Q: How does a nanobody grip a surface where greasy leucines lie among acidic side chains? The target is an acyl carrier protein from Actinomycetes.

Target sequence: MTVRDELAALVSAASDGEVSRAEVLAADSLPDIGVTSLTILRLVDAVEDRYGLALDLDADATFLHTLDGLVEHVTARADQR

Starting nanobody, numbered sequentially along the chain: QVQLQESGGGLVQAGGSLRLSCAASGSSVSKAFTTWYRQAPGKQREWVATMLSGGFKMYASSVEGRFTLSRDNAKNTVYLQMNSLKPEDTAVYYCNLAVGRGEYWGQGTQVTVSS

Folding the sequences together gives this model.
Amino acid sequence: MTVRDELAALVSAASDGEVSRAEVLAADSLPDIGVTSLTILRLVDAVEDRYGLALDLDADATFLHTLDGLVEHVTARADQR
Amino acid sequence: QVQLQESGGGLVQAGGSLRLSCAASGSSVSKAFTTWYRQAPGKQREWVATMLSGGFKMYASSVEGRFTLSRDNAKNTVYLQMNSLKPEDTAVYYCNLAVGRGEYWGQGTQVTVSS
């Protein structure tokens, strides 16, 4: 399972299945397919737990609104340390 | 109990400005994601803007450059400054607070922009 597939599953799980993995994989923008602020809040926790990261929500956090941004953010930090 | 109260809506001419307030009690806005949504009659609720707990702000493309989020932690209030208003901005605006495992909604404030 790729990081992209894994993150799509985390988004879907954070939404309690209201947004499917397939919808996440196809979307350009997560808010546009109904990913809510609560889902994003839960996603932050899930990503931090899954990848052992601390996400900085003071800095540019636009990556949280796209699957591509999430993939890029996670892989950059996993590869570096 | 978390409660939200929106205020600042009203009737305004196109090109005008309004400042919406979302005052929270029972939880701190500095620990929450605060989001403004809007809903026009007969339309689905639309995302407008979100402030993350750390203060980072994101906007829908339809409002970017015209609307600005700000926060006053001492008053536990998030603001939406709406400039260069258009008739298309007419809607009920709702404040949403996501904190911990909970999501809380205000009752909405009407914004009407006349041409």

A: It has to cover hydrophobic patches on helices and loops without stranding the charges beside them away from water. All structures and binding outcomes here are computed, not measured. Each variant is compared with its parent, the best design so far.

Q: Does R101Y, in CDR3, push predicted affinity up or down?

A: Down, by prediction. The arginine only grazes target L38 and R42, and the tyrosine variant has no reliable pose. Such faint contacts leave the loss unexplained.

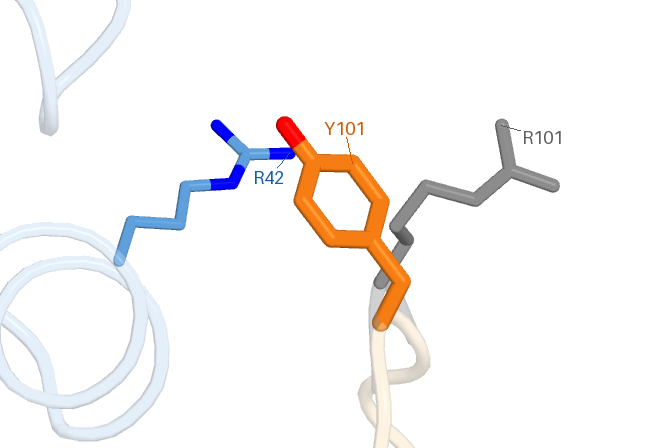
R101Y near target R42, with the old side chain gray, the new one orange and the target blue, as in all close-ups. Dashes in these pictures mark polar contacts in a single prediction; the text goes by what most predictions agree on, which may be fewer bonds.

Q: Suppose CDR3 carries E103R. Is the binder expected to be poorer?

A: Yes, predicted poorer. The glutamate rests against target L38; with the charge reversed, no trustworthy pose emerges to show why.

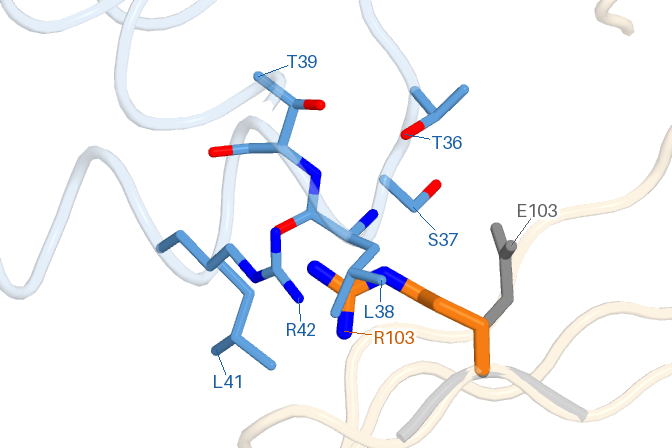
E103R laid onto the parent's pose, near target L38, L41 and R42.

Q: L52G in CDR2: good idea or bad?

A: Bad; predicted binding drops. The leucine leans on target L57. The glycine variant's placement is uncertain, but removing the side chain plausibly costs hydrophobic cover.

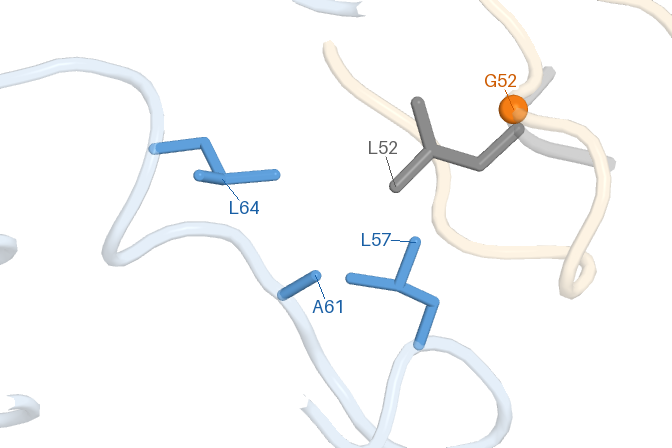
L52G beside target L57, A61 and L64.

Q: Would G54I, also in CDR2, be expected to raise or lower binding relative to the parent?

A: It is predicted to lower it. The glycine just brushes target L57 and D58, and the variant cannot be placed reliably. A branched side chain may crowd this loop or strain its backbone.

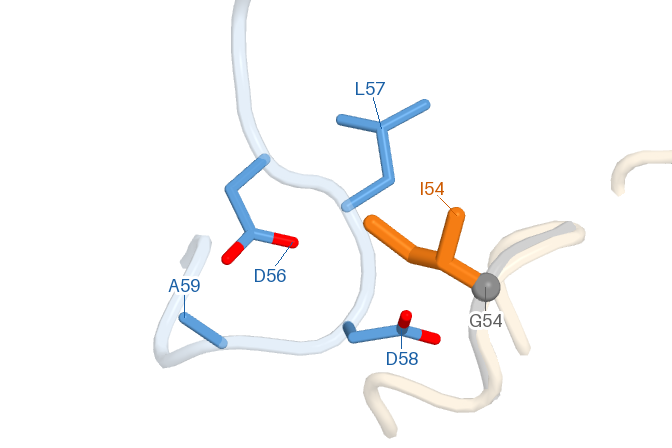
G54I laid onto the parent's pose, near target D56 through A59.

Q: Which way does L52F/F56Q, both in CDR2, move computed affinity?

A: Sharply up, in the model. Position 52 trades target L57 for A61, T62 and H65. Position 56, which spanned target A59 through T62, keeps only D60 and T62. Binder F33 gains target L64 but loses I40, T50 reaches H65, S53 hydrogen-bonds to the L57 backbone, and A98 leaves L38.

The new ring may seat CDR2 better while glutamine suits the acidic loop, though neither change can be credited alone. This becomes the parent.

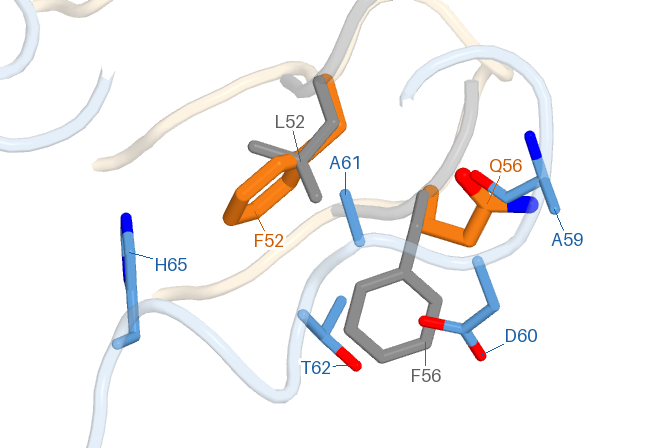
L52F/F56Q near target D60, A61, T62 and H65, with the old binder laid onto the new pose.

Q: With G100R in CDR3, would modelled binding be poorer?

A: No, it is predicted to be better. The glycine hardly reached target L41, whereas arginine forms salt bridges with D45 and E48. Binder R101 gives up its own bridge to D45, so R100 seems better placed to serve this acidic helix face. The change is carried forward.

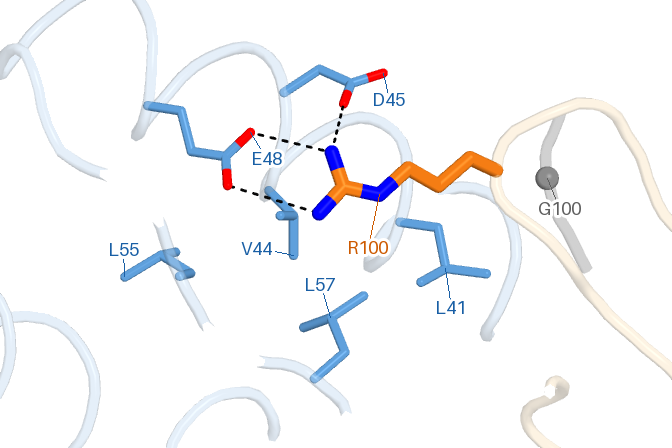
G100R near target L41, D45 and E48.

Q: Is S53G in CDR2 good or bad for predicted binding?

A: Bad; computed binding falls. The serine's hydrogen bond to the target L57 backbone disappears, and glycine holds no lasting contact. That bond probably helps pin the loops together.

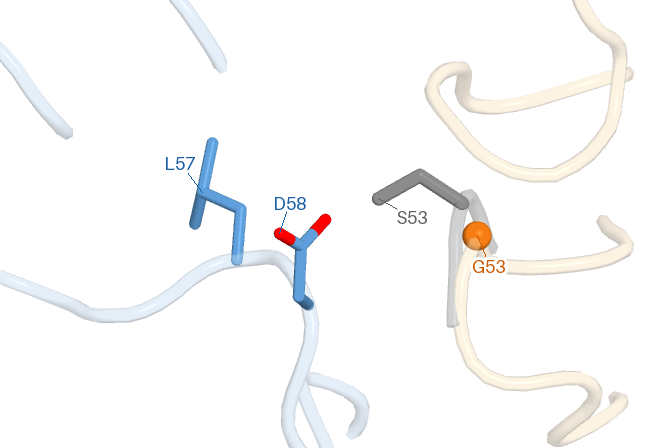
S53G beside target L57 and D58.

Q: Would F33I/S53I, in CDR1 and CDR2, be expected to raise or lower binding?

A: Lower it greatly, by prediction. F33 lies against target L41, L57 and L64, while isoleucine reaches only L41. I53 touches target L57 and D58 but lacks the backbone hydrogen bond. Either loss could matter, and this variant cannot separate them.

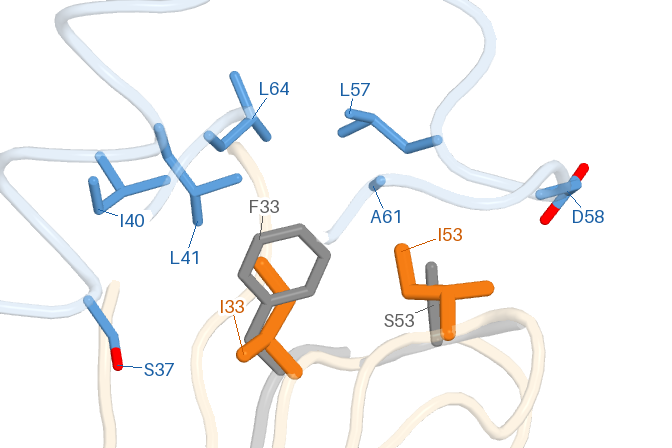
F33I/S53I among target L41, L57, D58 and L64.

Q: And F33Y alone: up or down?

A: Far down, the prediction says. Tyrosine also keeps target L41 and loses L57 and L64. Its hydroxyl may be too long or too polar for this leucine cluster, so an aromatic ring is apparently not enough.

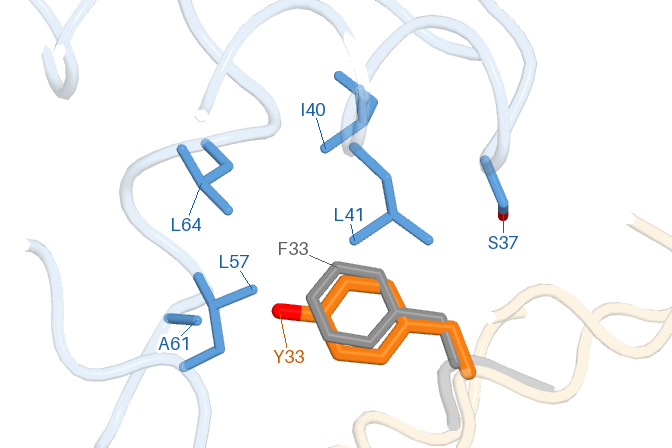
F33Y among target L41, L57 and L64.

Q: Suppose CDR1 has S30A. Does predicted binding suffer?

A: No, it is modelled as about the same. Serine merely skims target D58 and alanine makes no persistent contact, so there seems little to lose. The parent stays.

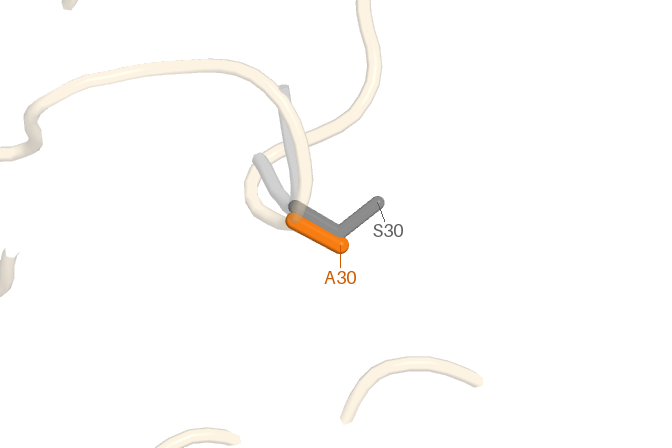
S30A, with no target residue close enough to draw.

Q: Q56S in CDR2: good idea or bad?

A: Neither, really; predicted binding holds steady. Serine keeps target D60, drops T62 and hydrogen-bonds to the A61 backbone. Binder F33 adds target S37, while R100 gains L41 and loses its E48 bridge. The trades may cancel, and Q56 stays.

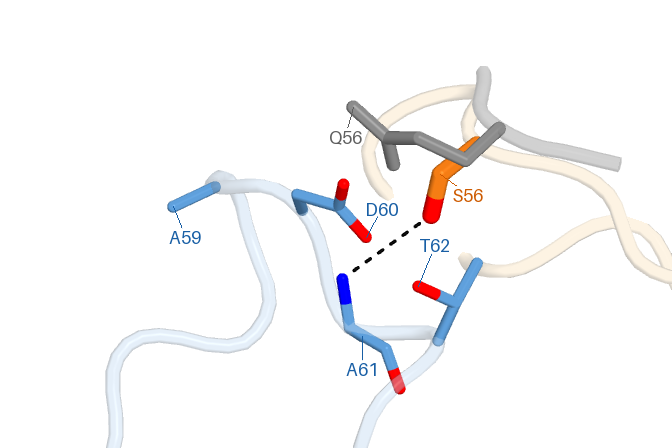
Q56S beside target D60, A61 and T62.

Q: Relative to the parent, is R100L in CDR3 predicted to raise or lower binding?

A: It is expected to lower it a lot. Leucine touches target L41 but forfeits the salt bridges to D45 and E48. With the glycine result, this suggests that the position needs positive charge more than bulk.

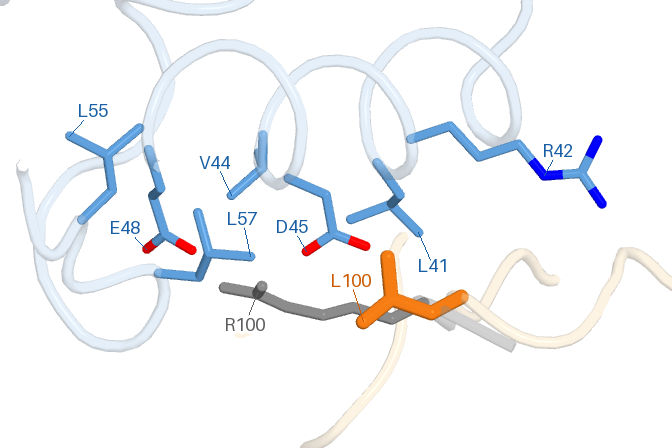
R100L near target L41, D45 and E48.

Q: What is your view of T50E in CDR2, up or down?

A: Steeply down, as computed. Threonine sits against target H65. Glutamate keeps that contact and adds hydrogen bonds to S37 and H65, while binder W47 loses target D32. The new bonds may not repay the cost of taking a carboxylate out of water.

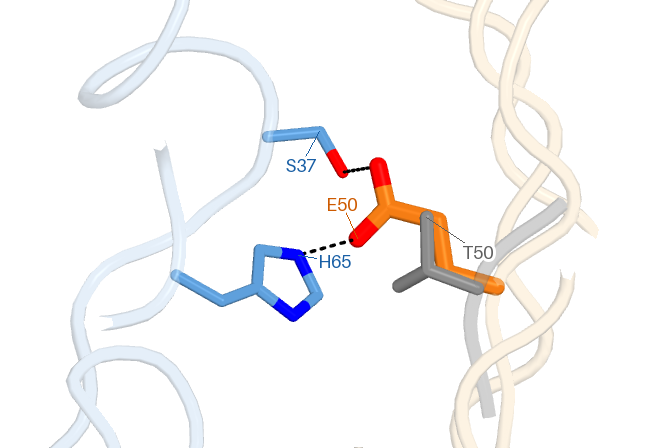
T50E near target S37 and H65.

Q: Would M58D, in the binder's CDR2, be expected to make it poorer?

A: No, better, by prediction. Methionine lay against target T62 and H65; aspartate instead hydrogen-bonds to H65. Unlike E50, it may reach the histidine while staying partly in water. This is the new parent.

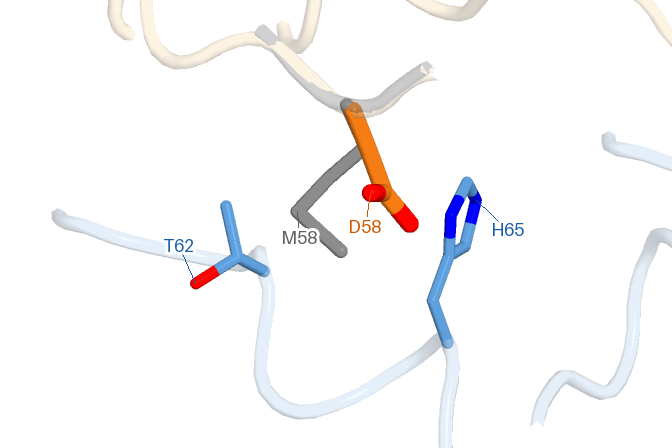
Binder M58D near target T62 and H65.

Q: A98Y in CDR3: good or bad?

A: Bad; predicted binding drops heavily. Alanine fits against target S37, whereas tyrosine reaches I40 and L41 and bonds to the L41 backbone. Binder F33 swaps target L41 for A61, T35 loses its hydrogen bond to S37, and R100 leaves D45 for L57 and the L55 backbone. The large ring seems to win its contacts by displacing its neighbours.

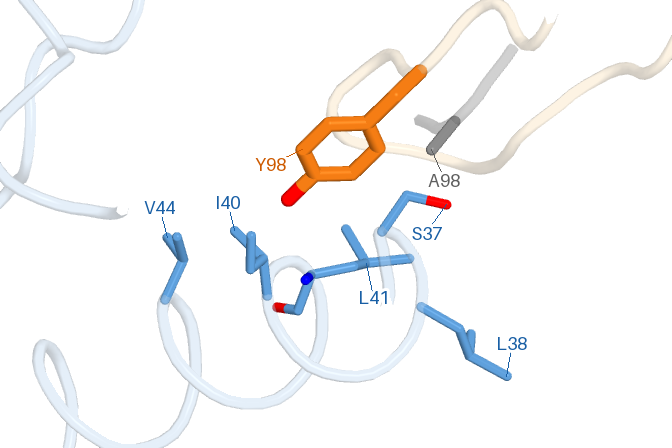
A98Y near target S37, I40 and L41.

Q: Is F52V/E103M, in CDR2 and CDR3, expected to raise or lower binding?

A: Lower it, as modelled. Valine keeps target A61 and T62 but misses H65, and methionine adds T36 to the L38 contact. Binder F33 slips from target L57 and L64 toward S37, and K31 loses its salt bridge to target D58, although the binder's own D58 settles against H65. A smaller residue at 52 may support F33 less well, but the blame cannot be divided.

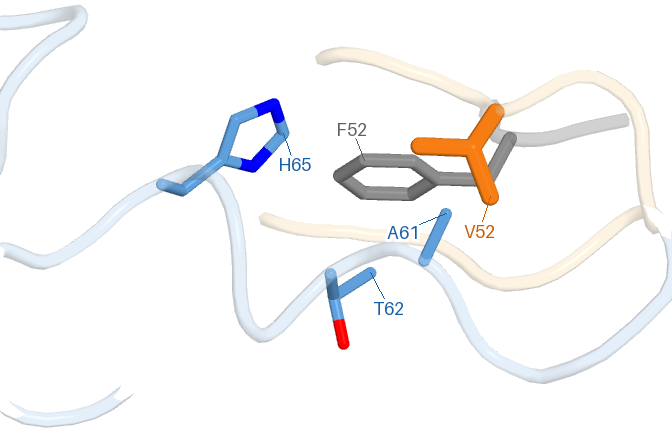
F52V near target A61, T62 and H65.

Q: On the current parent, does E103R push computed affinity up or down?

A: Far down, in the prediction. Glutamate and arginine both touch target L38, so the contacts offer no explanation. Arginine has fared worse here in both backgrounds, even though the target is acidic overall.

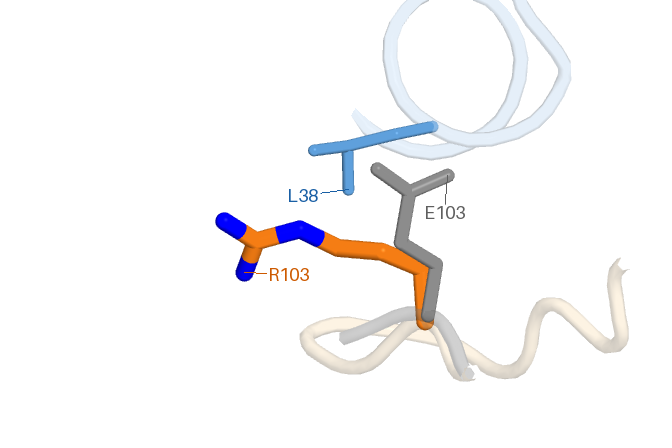
E103R beside target L38.

Q: Suppose S30T is present in CDR1. Is the binder predicted to be poorer?

A: No, it is expected to be about as good. Threonine, like serine, makes only glancing contact with target D58. Together with the alanine result, that suggests a tolerant edge position. S30 stays.

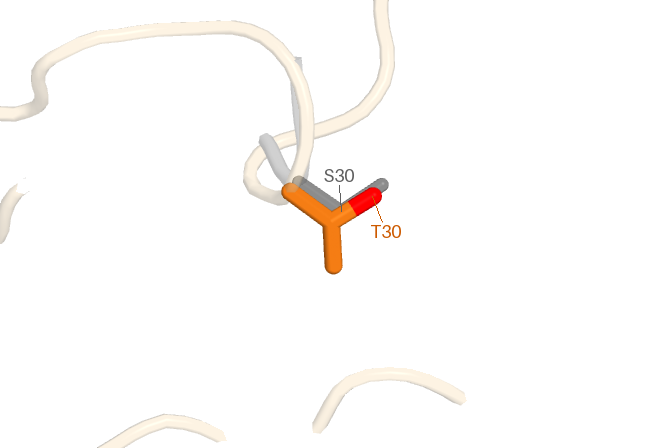
S30T, with no target residue near enough to show.

Q: V99T in CDR3: good idea or bad?

A: Neither; modelled binding is about unchanged. Valine grazes target L38 and L41, and the similarly shaped threonine grazes only L41. Neither appears to contribute much, and V99 stays.

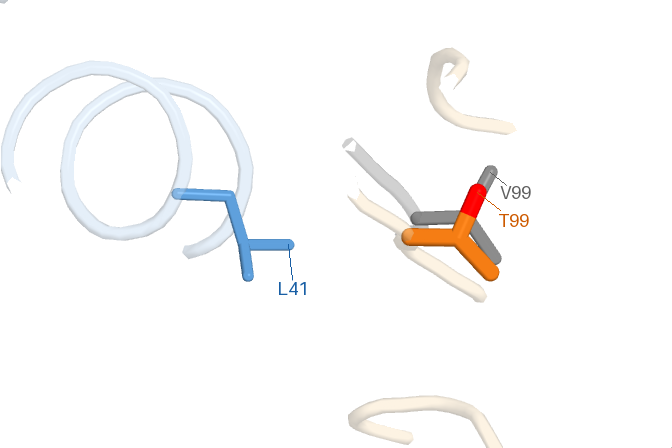
V99T beside target L41.

Q: Which design is best overall?

A: The one carrying L52F/F56Q/M58D/G100R. It is predicted to bind far better than the start, and its modelled interface is confident.

Final sequence: QVQLQESGGGLVQAGGSLRLSCAASGSSVSKAFTTWYRQAPGKQREWVATMFSGGQKDYASSVEGRFTLSRDNAKNTVYLQMNSLKPEDTAVYYCNLAVRRGEYWGQGTQVTVSS

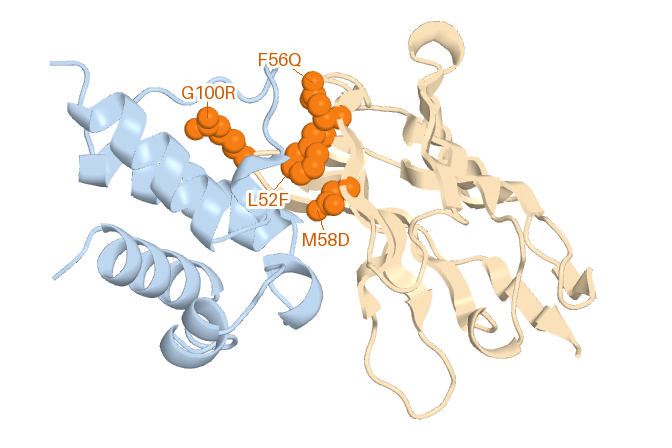
The whole final complex, with the target pale blue, the binder pale orange and side chains that differ from the start as orange spheres.

Q: What does this target want from a binder?

A: The predictions favor a hydrophobic centre with well-placed polar partners around it. Binder F33 covers target L41, L57 and L64. F52 lies over A61, T62 and H65, though its benefit appears only together with F56Q. Framework W47 covers target P31, D32 and H65.

Around these, the predictions favor arginine at 100 for the acidic face at target D45 and E48, serine at 53 for the L57 backbone, and aspartate at binder 58 for H65. Binder K31 pairs with target D58, while T35 and Y37 hydrogen-bond to target S37. Positions 30, 56 and 99 tolerate the modest substitutions tried.

They favor keeping A98 small and T50 uncharged, and avoiding tyrosine at 33, leucine at 100, glycine at 53 and arginine at 103. L52G, G54I and R101Y also look unfavorable, though without reliable poses to say why. Extra contacts are a poor bargain when they bury a charge or displace the residues that hold the interface.